The target is a DUF2325 domain-containing protein from Myxococcia, and the sequence used may be just one domain of it. The site takes in its C-terminal strand and the neighboring strands, helices and loops, where a 74-residue minibinder sits. All complexes here are computer models, and the binding outcomes are predicted from them, not measured.

Target sequence: MVVAAHRVAVIGGDGRLRPGLVEAPEVVVFKSPRDGGNGDARRLEAALRAGSFGTLIVLTRWNSHSTTRKLRRLCKRLGVDVVVMR

Starting binder: SEEDDDDLVLEVTNVSDEQIIEFIRTFARAMRRLSRANGDEVPRAEYRRAIRAVIREFAEEIRAELEAAEEEQQ

Structure prediction before any mutation:
Amino acid sequence: MVVAAHRVAVIGGDGRLRPGLVEAPEVVVFKSPRDGGNGDARRLEAALRAGSFGTLIVLTRWNSHSTTRKLRRLCKRLGVDVVVMR
Amino acid sequence: SEEDDDDLVLEVTNVSDEQIIEFIRTFARAMRRLSRANGDEVPRAEYRRAIRAVIREFAEEIRAELEAAEEEQQ
Repeated sequence: MVVAAHRVAVIGGDGRLRPGLVEAPEVVVFKSPRDGGNGDARRLEAALRAGSFGTLIVLTRWNSHSTTRKLRRLCKRLGVDVVVMR
Repeated sequence: SEEDDDDLVLEVTNVSDEQIIEFIRTFARAMRRLSRANGDEVPRAEYRRAIRAVIREFAEEIRAELEAAEEEQQ
């Protein structure tokens, strides 16, 4: 699998981060699974499996411990670095 | 936890949305700079080292800002 090492995925932020990140095209923001829905989780997982990102930043303010643990486990399998921001 | 030995953690509390954005932008610039300088030949260990440096630098900046704010209140 070829990983785009410089591209960064961010999960969380509730949509408020996107305006500040317009000038950072290597960053893609995904919504966390809130309010009983999946948010962008399926899209994020598909992109991770496709090798679209070298790093995932998890913002724990918007993500449960179980969601964070699931993503860390997946990324470990895929060779994607995880940065956890608490 | 031993399950978390490969993970990189930025432990900050009470950060604003603007501080989160600044971290992500700084992080992205560092990754882009490393990629541009070396193309796709950069080892994963080198990316991880750069990630740790960004985390450490940002955590130090947040701590200094909190300390300055506390002194201002006294």

Each variant is built on the parent sequence, meaning the best design so far, and compared with it.

## Variant 1

The substitution is R to N at position 44, in the binder's second helix, where arginine touches target G79 and forms a salt bridge with D81. Versus the parent sequence, this variant is predicted to be the weaker binder. Asparagine makes no stable contact, probably because it is too short and lacks the charge to pair with D81.

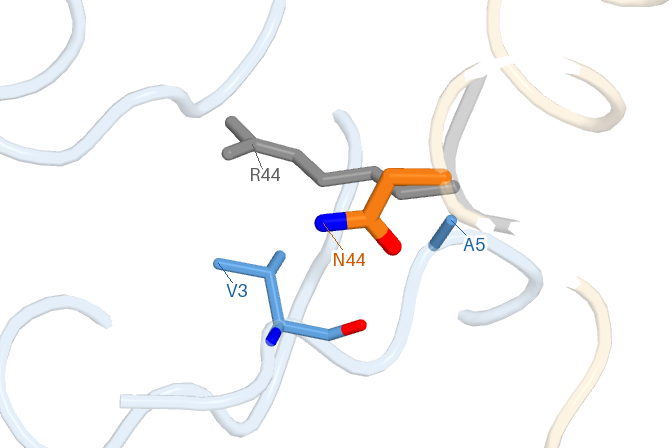
R to N at position 44 near target V3 and A5, with the old side chain gray, the new one orange and target residues blue. Here and below, any dashes link polar atoms that lie close in one sampled model; the text follows the consensus of the predictions, so the two can differ.

## Variant 2

This variant combines D to F at position 5, V to E at 9 and I to H at 21. Binder D5, in a loop, grazes target K76; strand residue V9 rests on target V84; and I21, in the first helix, meets target L17 and G20. Together the changes decrease predicted affinity. Binder F5 only brushes target D81, E9 stays on target V84, and H21 loses target G20. Greater polarity at two nonpolar contacts may be the cost.

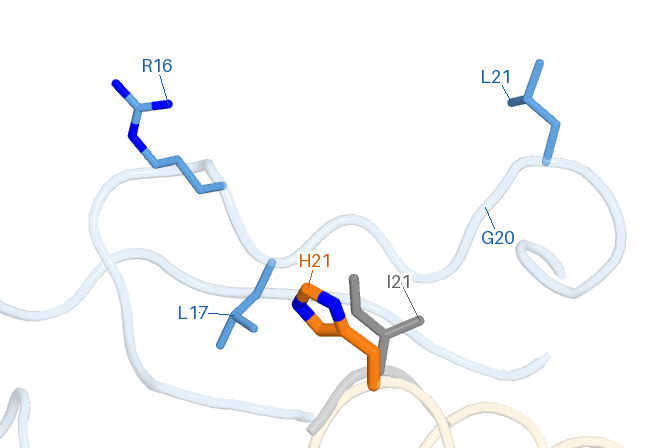
I to H at position 21, with target R16, L17, G20 and L21.

## Variant 3

The substitutions are V to A at position 12 in the strand, A to R at 28 in the first helix and I to T at 55 in the second. The old residues contact target M85, E26 and V83, respectively. The variant is predicted to underperform the parent sequence. Binder R28 gains a salt bridge with target E26, but A12 and T55 hardly reach the target, and salt bridges to target R16 and R86 disappear. The lost hydrophobic packing plausibly outweighs the new charge pair.

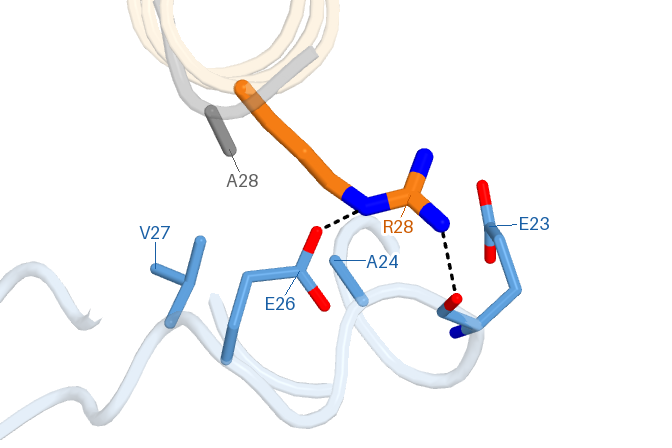
A to R at position 28, with target E23, A24, E26 and V27.

## Variant 4

The substitution is R to H at position 48, a second-helix residue salt-bridged to target D81. Afterward, the binder is expected to bind more loosely. Histidine still touches D81 and hydrogen-bonds to it, but this mostly neutral side chain seems a poor replacement for a positive charge.

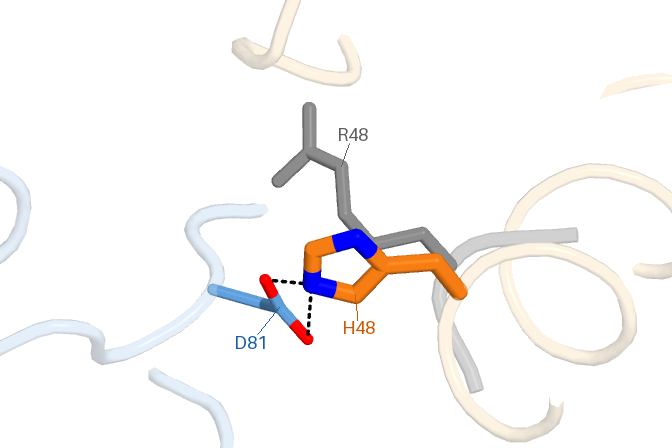
R to H at position 48, with target D81.

## Variant 5

This variant has L to Q at position 8, E to Q at 11 and R to W at 48. Binder L8 lies against target V83 and pairs with the V84 backbone, while E11 and R48 form salt bridges with target R86 and D81. Versus the parent sequence, it is predicted to be a much weaker binder. Both glutamines make only marginal contact, and binder W48 hydrogen-bonds to target D81. Losing two salt bridges along with some strand pairing likely explains the drop.

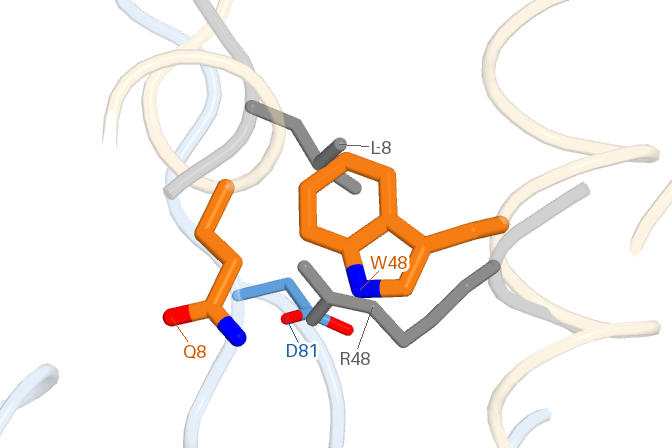
L to Q at position 8 and R to W at 48, with target D81.

## Variant 6

The substitutions are D to M at position 6, F to W at 27 and Y to V at 47. Binder D6 has no stable contact, F27 in the first helix covers target V8, T55, I57 and V83, and Y47 in the second touches target A5. The changes lower predicted affinity. Binder M6 stays unengaged, W27 misses target I57, and V47 leaves target A5. Both original rings may simply fit better.

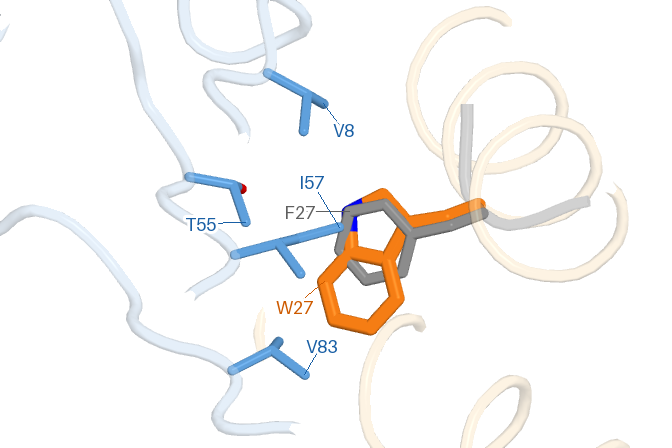
F to W at position 27, with target V8, T55, I57 and V83.

## Variant 7

This variant combines D to Q at position 6, I to Y at 24 and S to G at 35. Binder D6 is unengaged, while in the first helix I24 contacts target V10, L21 and V27, and S35 meets target H6. It is predicted to underperform the parent sequence. Binder Q6 and G35 make no lasting contact. Binder Y24 adds target I57, but I20 loses target L59 and W62, suggesting that the larger ring displaces its neighbors.

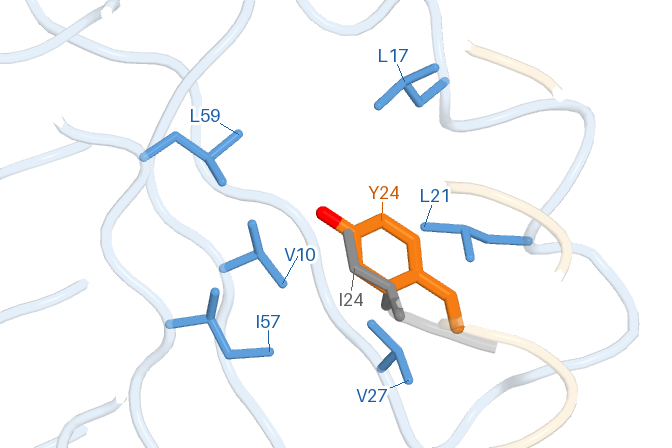
I to Y at position 24, with target V10, L17, L21, V27, I57 and L59.

## Variant 8

The substitutions are L to A at position 8, I to A at 20 and Y to F at 47. Binder L8 contacts target V83 and V84, I20 in the first helix nestles among target L17, L59, W62 and M85, and Y47 touches target A5. After these changes, binding is expected to be looser. Binder A8 pairs with the target V82 backbone and F47 adds target H6, but A20 merely grazes target M85. Emptying that hydrophobic patch is a likely cost.

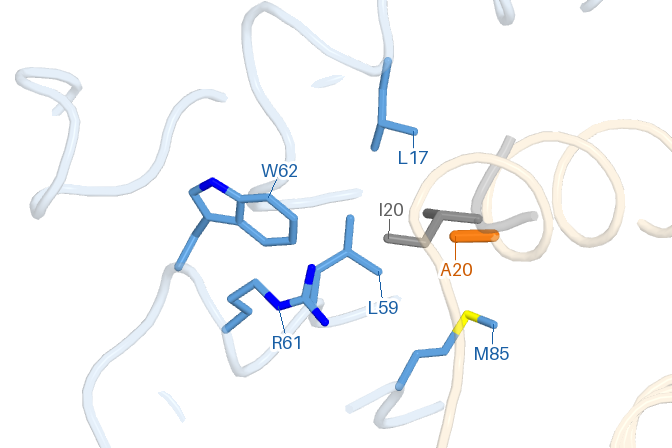
I to A at position 20, with target L17, L59, R61, W62 and M85.

## Variant 9

This variant has D to E at position 7, V to I at 12 and I to V at 55. Binder D7, in the loop before the strand, has no stable contact; V12 rests on target M85 and I55 on target V83. Versus the parent sequence, it is predicted to be the stronger binder, and it becomes the new parent.

Binder E7 forms a salt bridge with target R72 and touches K76. Binder I12 contacts target V83 and M85 and makes backbone hydrogen bonds with V84 and R86, while V55 stays on target V83. The strand pairing slides by two residues, so binder L10 now pairs with target V82 and V84 instead of V84 and R86. This register and glutamate's longer reach may both help, though no single substitution can be credited.

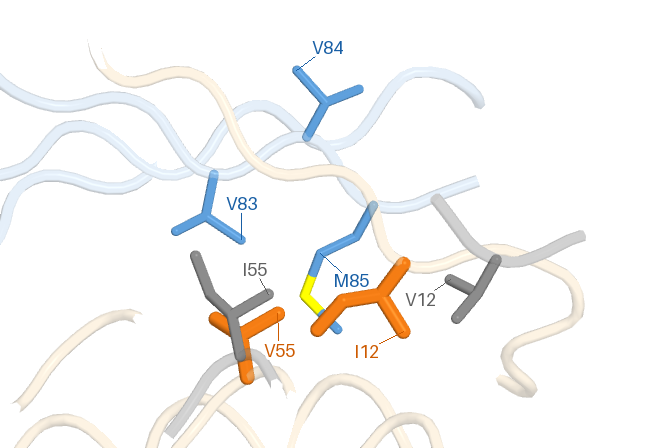
V to I at position 12 and I to V at 55, with target V83, V84 and M85.

## Variant 10

The substitutions are D to I at position 17, P to E at 43 and V to L at 55. Binder D17, in the first helix, is salt-bridged to target R61, P43 is unengaged, and V55 touches target V83. The changes sharply decrease predicted affinity. Binder I17 lies against target R16 and W62, E43 stays unengaged, and L55 keeps target V83. The likely costs are the lost salt bridge and a slip toward the starting register, with binder L8 again pairing with target V84.

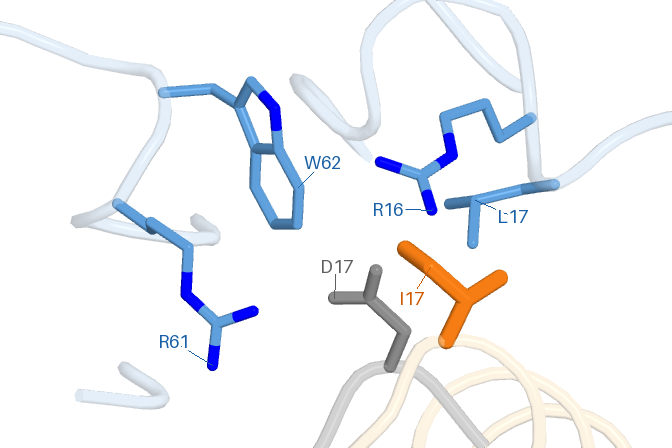
D to I at position 17, with target R16, L17, R61 and W62.

## Variant 11

This variant combines V to E at position 9, L to I at 10 and V to M at 42. Binder V9 contacts target R72 and V82, L10 pairs with the backbone of target V82 and V84, and V42 has no stable contact. It is predicted to fall far short of the parent sequence. Binder E9 trades target V82 for a salt bridge with R72, I10 keeps both pairings, and M42 is unengaged. Binder V55 also loses target V83. Reduced hydrophobic packing may contribute, but the contacts hardly explain so large a drop.

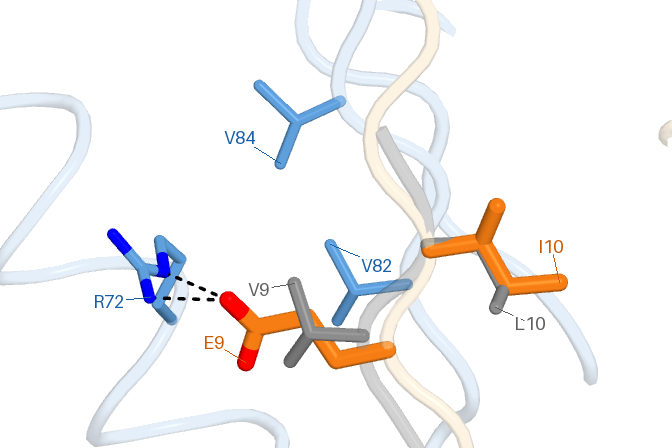
L to I at position 10 and V to E at 9, with target R72, V82 and V84.

## Variant 12

The substitution is D to F at position 5, a loop residue with no stable contact in the current parent. Afterward, the binder is expected to bind tighter, and this variant becomes the parent sequence. Phenylalanine settles against target M1, R77, L78 and G79, and its backbone hydrogen-bonds to target K76. The ring probably anchors the loop on nonpolar surface. It misses this spot in variant 2, so the benefit may depend on the shifted register or on that variant's other substitutions being absent.

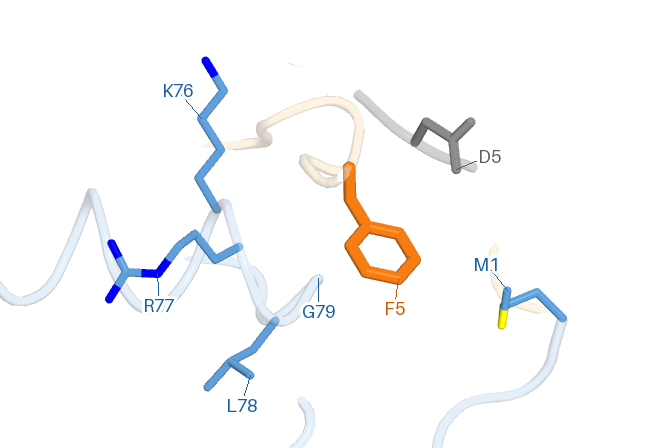
D to F at position 5, with target M1, K76, R77, L78 and G79.

## Variant 13

The substitutions are E to D at position 11, N to R at 38 and G to A at 39. Binder E11 touches target V84 and forms a salt bridge with R86; the other two, where the first helix ends, are unengaged. Versus the parent sequence, this is predicted to be a far weaker binder. Binder D11 scarcely reaches target R86, and R38 and A39 add no contacts. The binder shifts, and its F5 leaves target R77 and L78. Aspartate may be too short, although replacing a loop glycine could also matter.

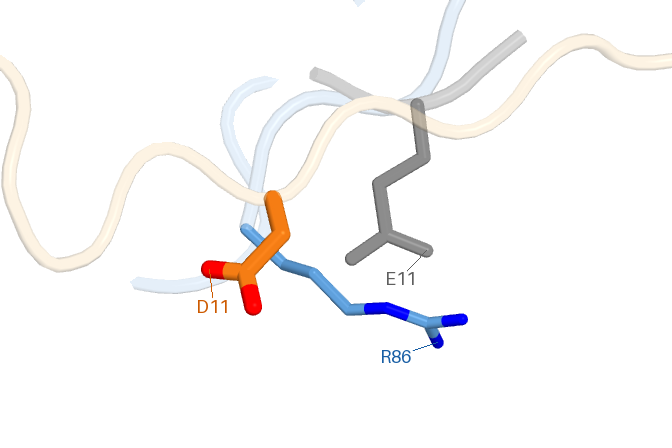
E to D at position 11, with target R86.

## Variant 14

This variant has V to E at position 9, L to I at 10 and R to A at 32. Binder V9 contacts target R72 and V82, L10 pairs with target V82 and V84, and R32 in the first helix is salt-bridged to target E26. The changes greatly reduce predicted affinity. Binder E9 forms a salt bridge with target R72, but I10 loses target V82, A32 only touches target E26, and F5 leaves target R77, L78 and G79. The strand's start and the adjoining loop appear to loosen together.

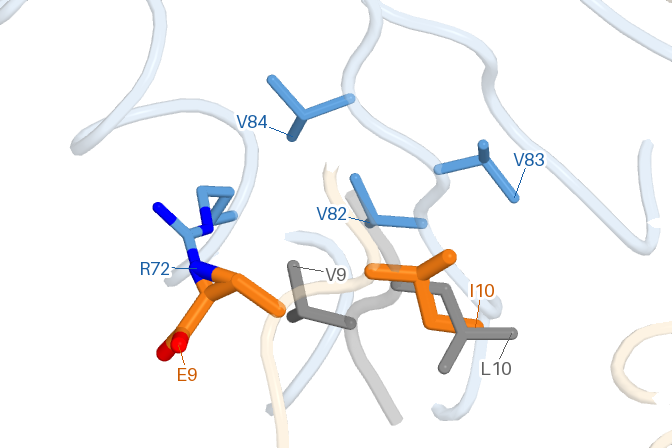
L to I at position 10 and V to E at 9, with target R72, V82, V83 and V84.

## Variant 15

The substitutions are L to V at position 8, L to I at 10 and V to L at 54. Binder L8 touches target D81 and pairs with V82, L10 pairs with target V82 and V84, and V54 in the second helix is unengaged. The variant is predicted to underperform the parent sequence by a wide margin. Binder V8 loses target D81, I10 loses target V82, L54 adds no contact, and F5 leaves target R77 and L78. Beta-branched side chains may fit poorly at 8 and 10, though neither is tested alone.

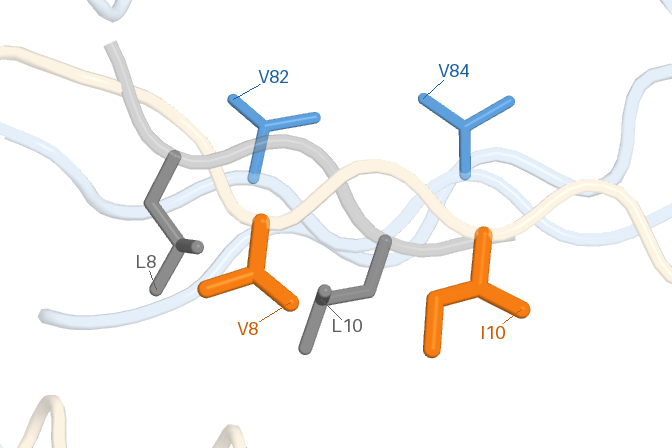
L to I at position 10 and L to V at 8, with target V82 and V84.

## Variant 16

This variant combines L to S at position 10, I to W at 21 and R to L at 44. Binder L10 pairs with target V82 and V84, I21 contacts target L17 and G20, and R44 engages target M1, V3, G79 and D81. After these changes, binding is expected to be much looser. Binder S10 loses its pairing, W21 moves to target R18, L21 and L59, and L44 retains only target M1 and V3. The broken strand pairing and lost salt bridge to target D81 probably both count.

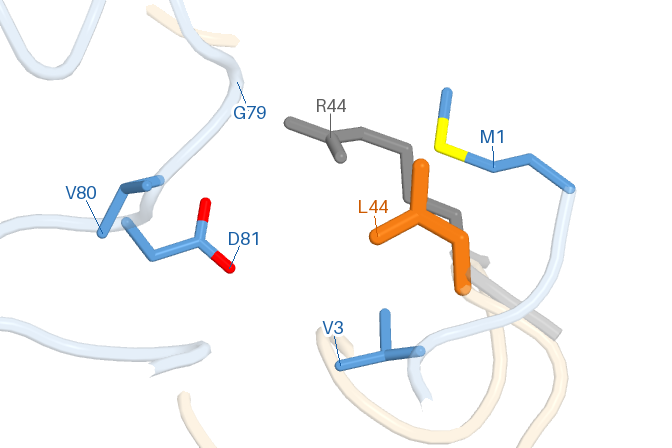
R to L at position 44, with target M1, V3, G79, V80 and D81.

## Variant 17

The substitution is S to A at position 35, which lightly brushes target A5 and H6. Versus the parent sequence, this variant is predicted to be about as good a binder, and it is not carried forward. Alanine rests on target H6, but this peripheral contact seems to matter little.

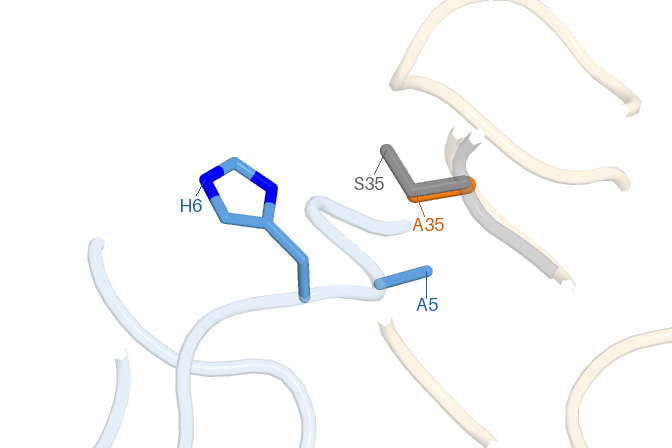
S to A at position 35, with target A5 and H6.

## Variant 18

The substitution is L to K at position 8, where leucine touches target D81 and pairs with the V82 backbone. The change sharply decreases predicted affinity. Despite the nearby acid, lysine makes no stable contact, and binder F5 loses target R77, L78 and G79. Leucine likely holds both the strand's start and the preceding loop in place.

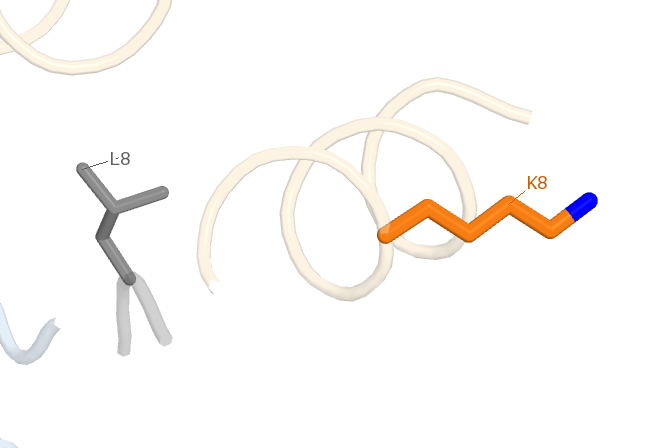
L to K at position 8, with no target residue close enough to be drawn.

## Variant 19

The substitutions are V to E at position 9, L to I at 10 and I to L at 12. Binder V9 contacts target R72 and V82, L10 pairs with target V82 and V84, and I12 touches target V83 while pairing with V84 and R86. The variant is predicted to trail the parent sequence badly. Binder E9 again forms a salt bridge with target R72, but I10 loses target V82, L12 loses target V83, and F5 leaves target R77, L78 and G79. The new charge pair apparently cannot offset a poorer fit along the strand.

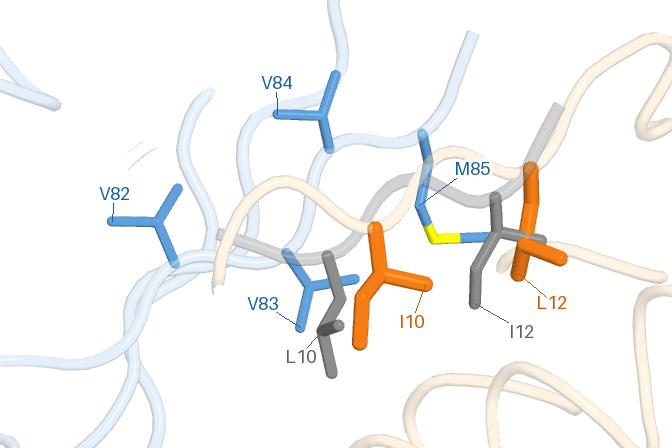
I to L at position 12 and L to I at 10, with target V82, V83, V84 and M85.

## Final design

The best design is variant 12, which carries D to F at position 5, D to E at 7, V to I at 12 and I to V at 55. It is predicted to bind far better than the starting binder, with a confidently modeled interface.

Final binder: SEEDFDELVLEITNVSDEQIIEFIRTFARAMRRLSRANGDEVPRAEYRRAIRAVVREFAEEIRAELEAAEEEQQ

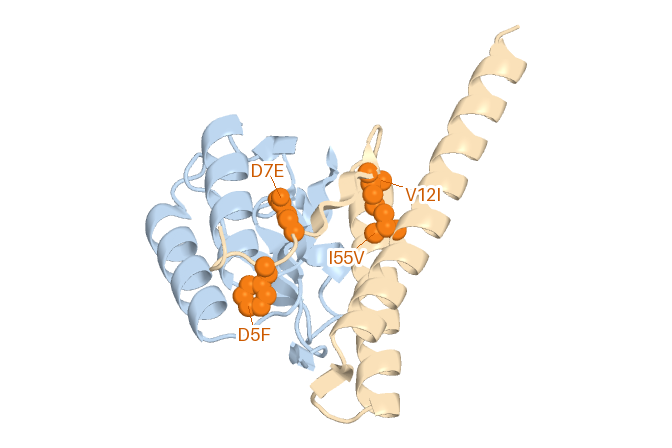
The final complex, with the target pale blue, the binder pale orange and the side chains that differ from the start as orange spheres.

## What the target wants

The predictions favor a binder strand that pairs with the backbone of target V82, V84 and R86, with leucine at binder positions 8 and 10, valine at 9 and isoleucine at 12. Ahead of this strand, they favor phenylalanine at 5 against target R77 to G79. The helices cover the target's nonpolar surface with binder I20, I21, F23, I24, F27 and V55.

Around that core, the models favor complementary charges: binder E7, E11 and D17 facing target R72, R86 and R16/R61, and binder R32, R44 and R48 facing target E26 and D81. Position 35 accepts serine or alanine.

The predictions argue against lysine at 8 and against giving up either arginine beside target D81. Less certainly, since these substitutions come in combinations, they disfavor glutamate at 9, isoleucine or serine at 10, a shorter or neutral residue at 11, alanine at 20 and bulkier rings at 21, 24 or 27. A new salt bridge does not appear to compensate for lost hydrophobic packing or strand pairing.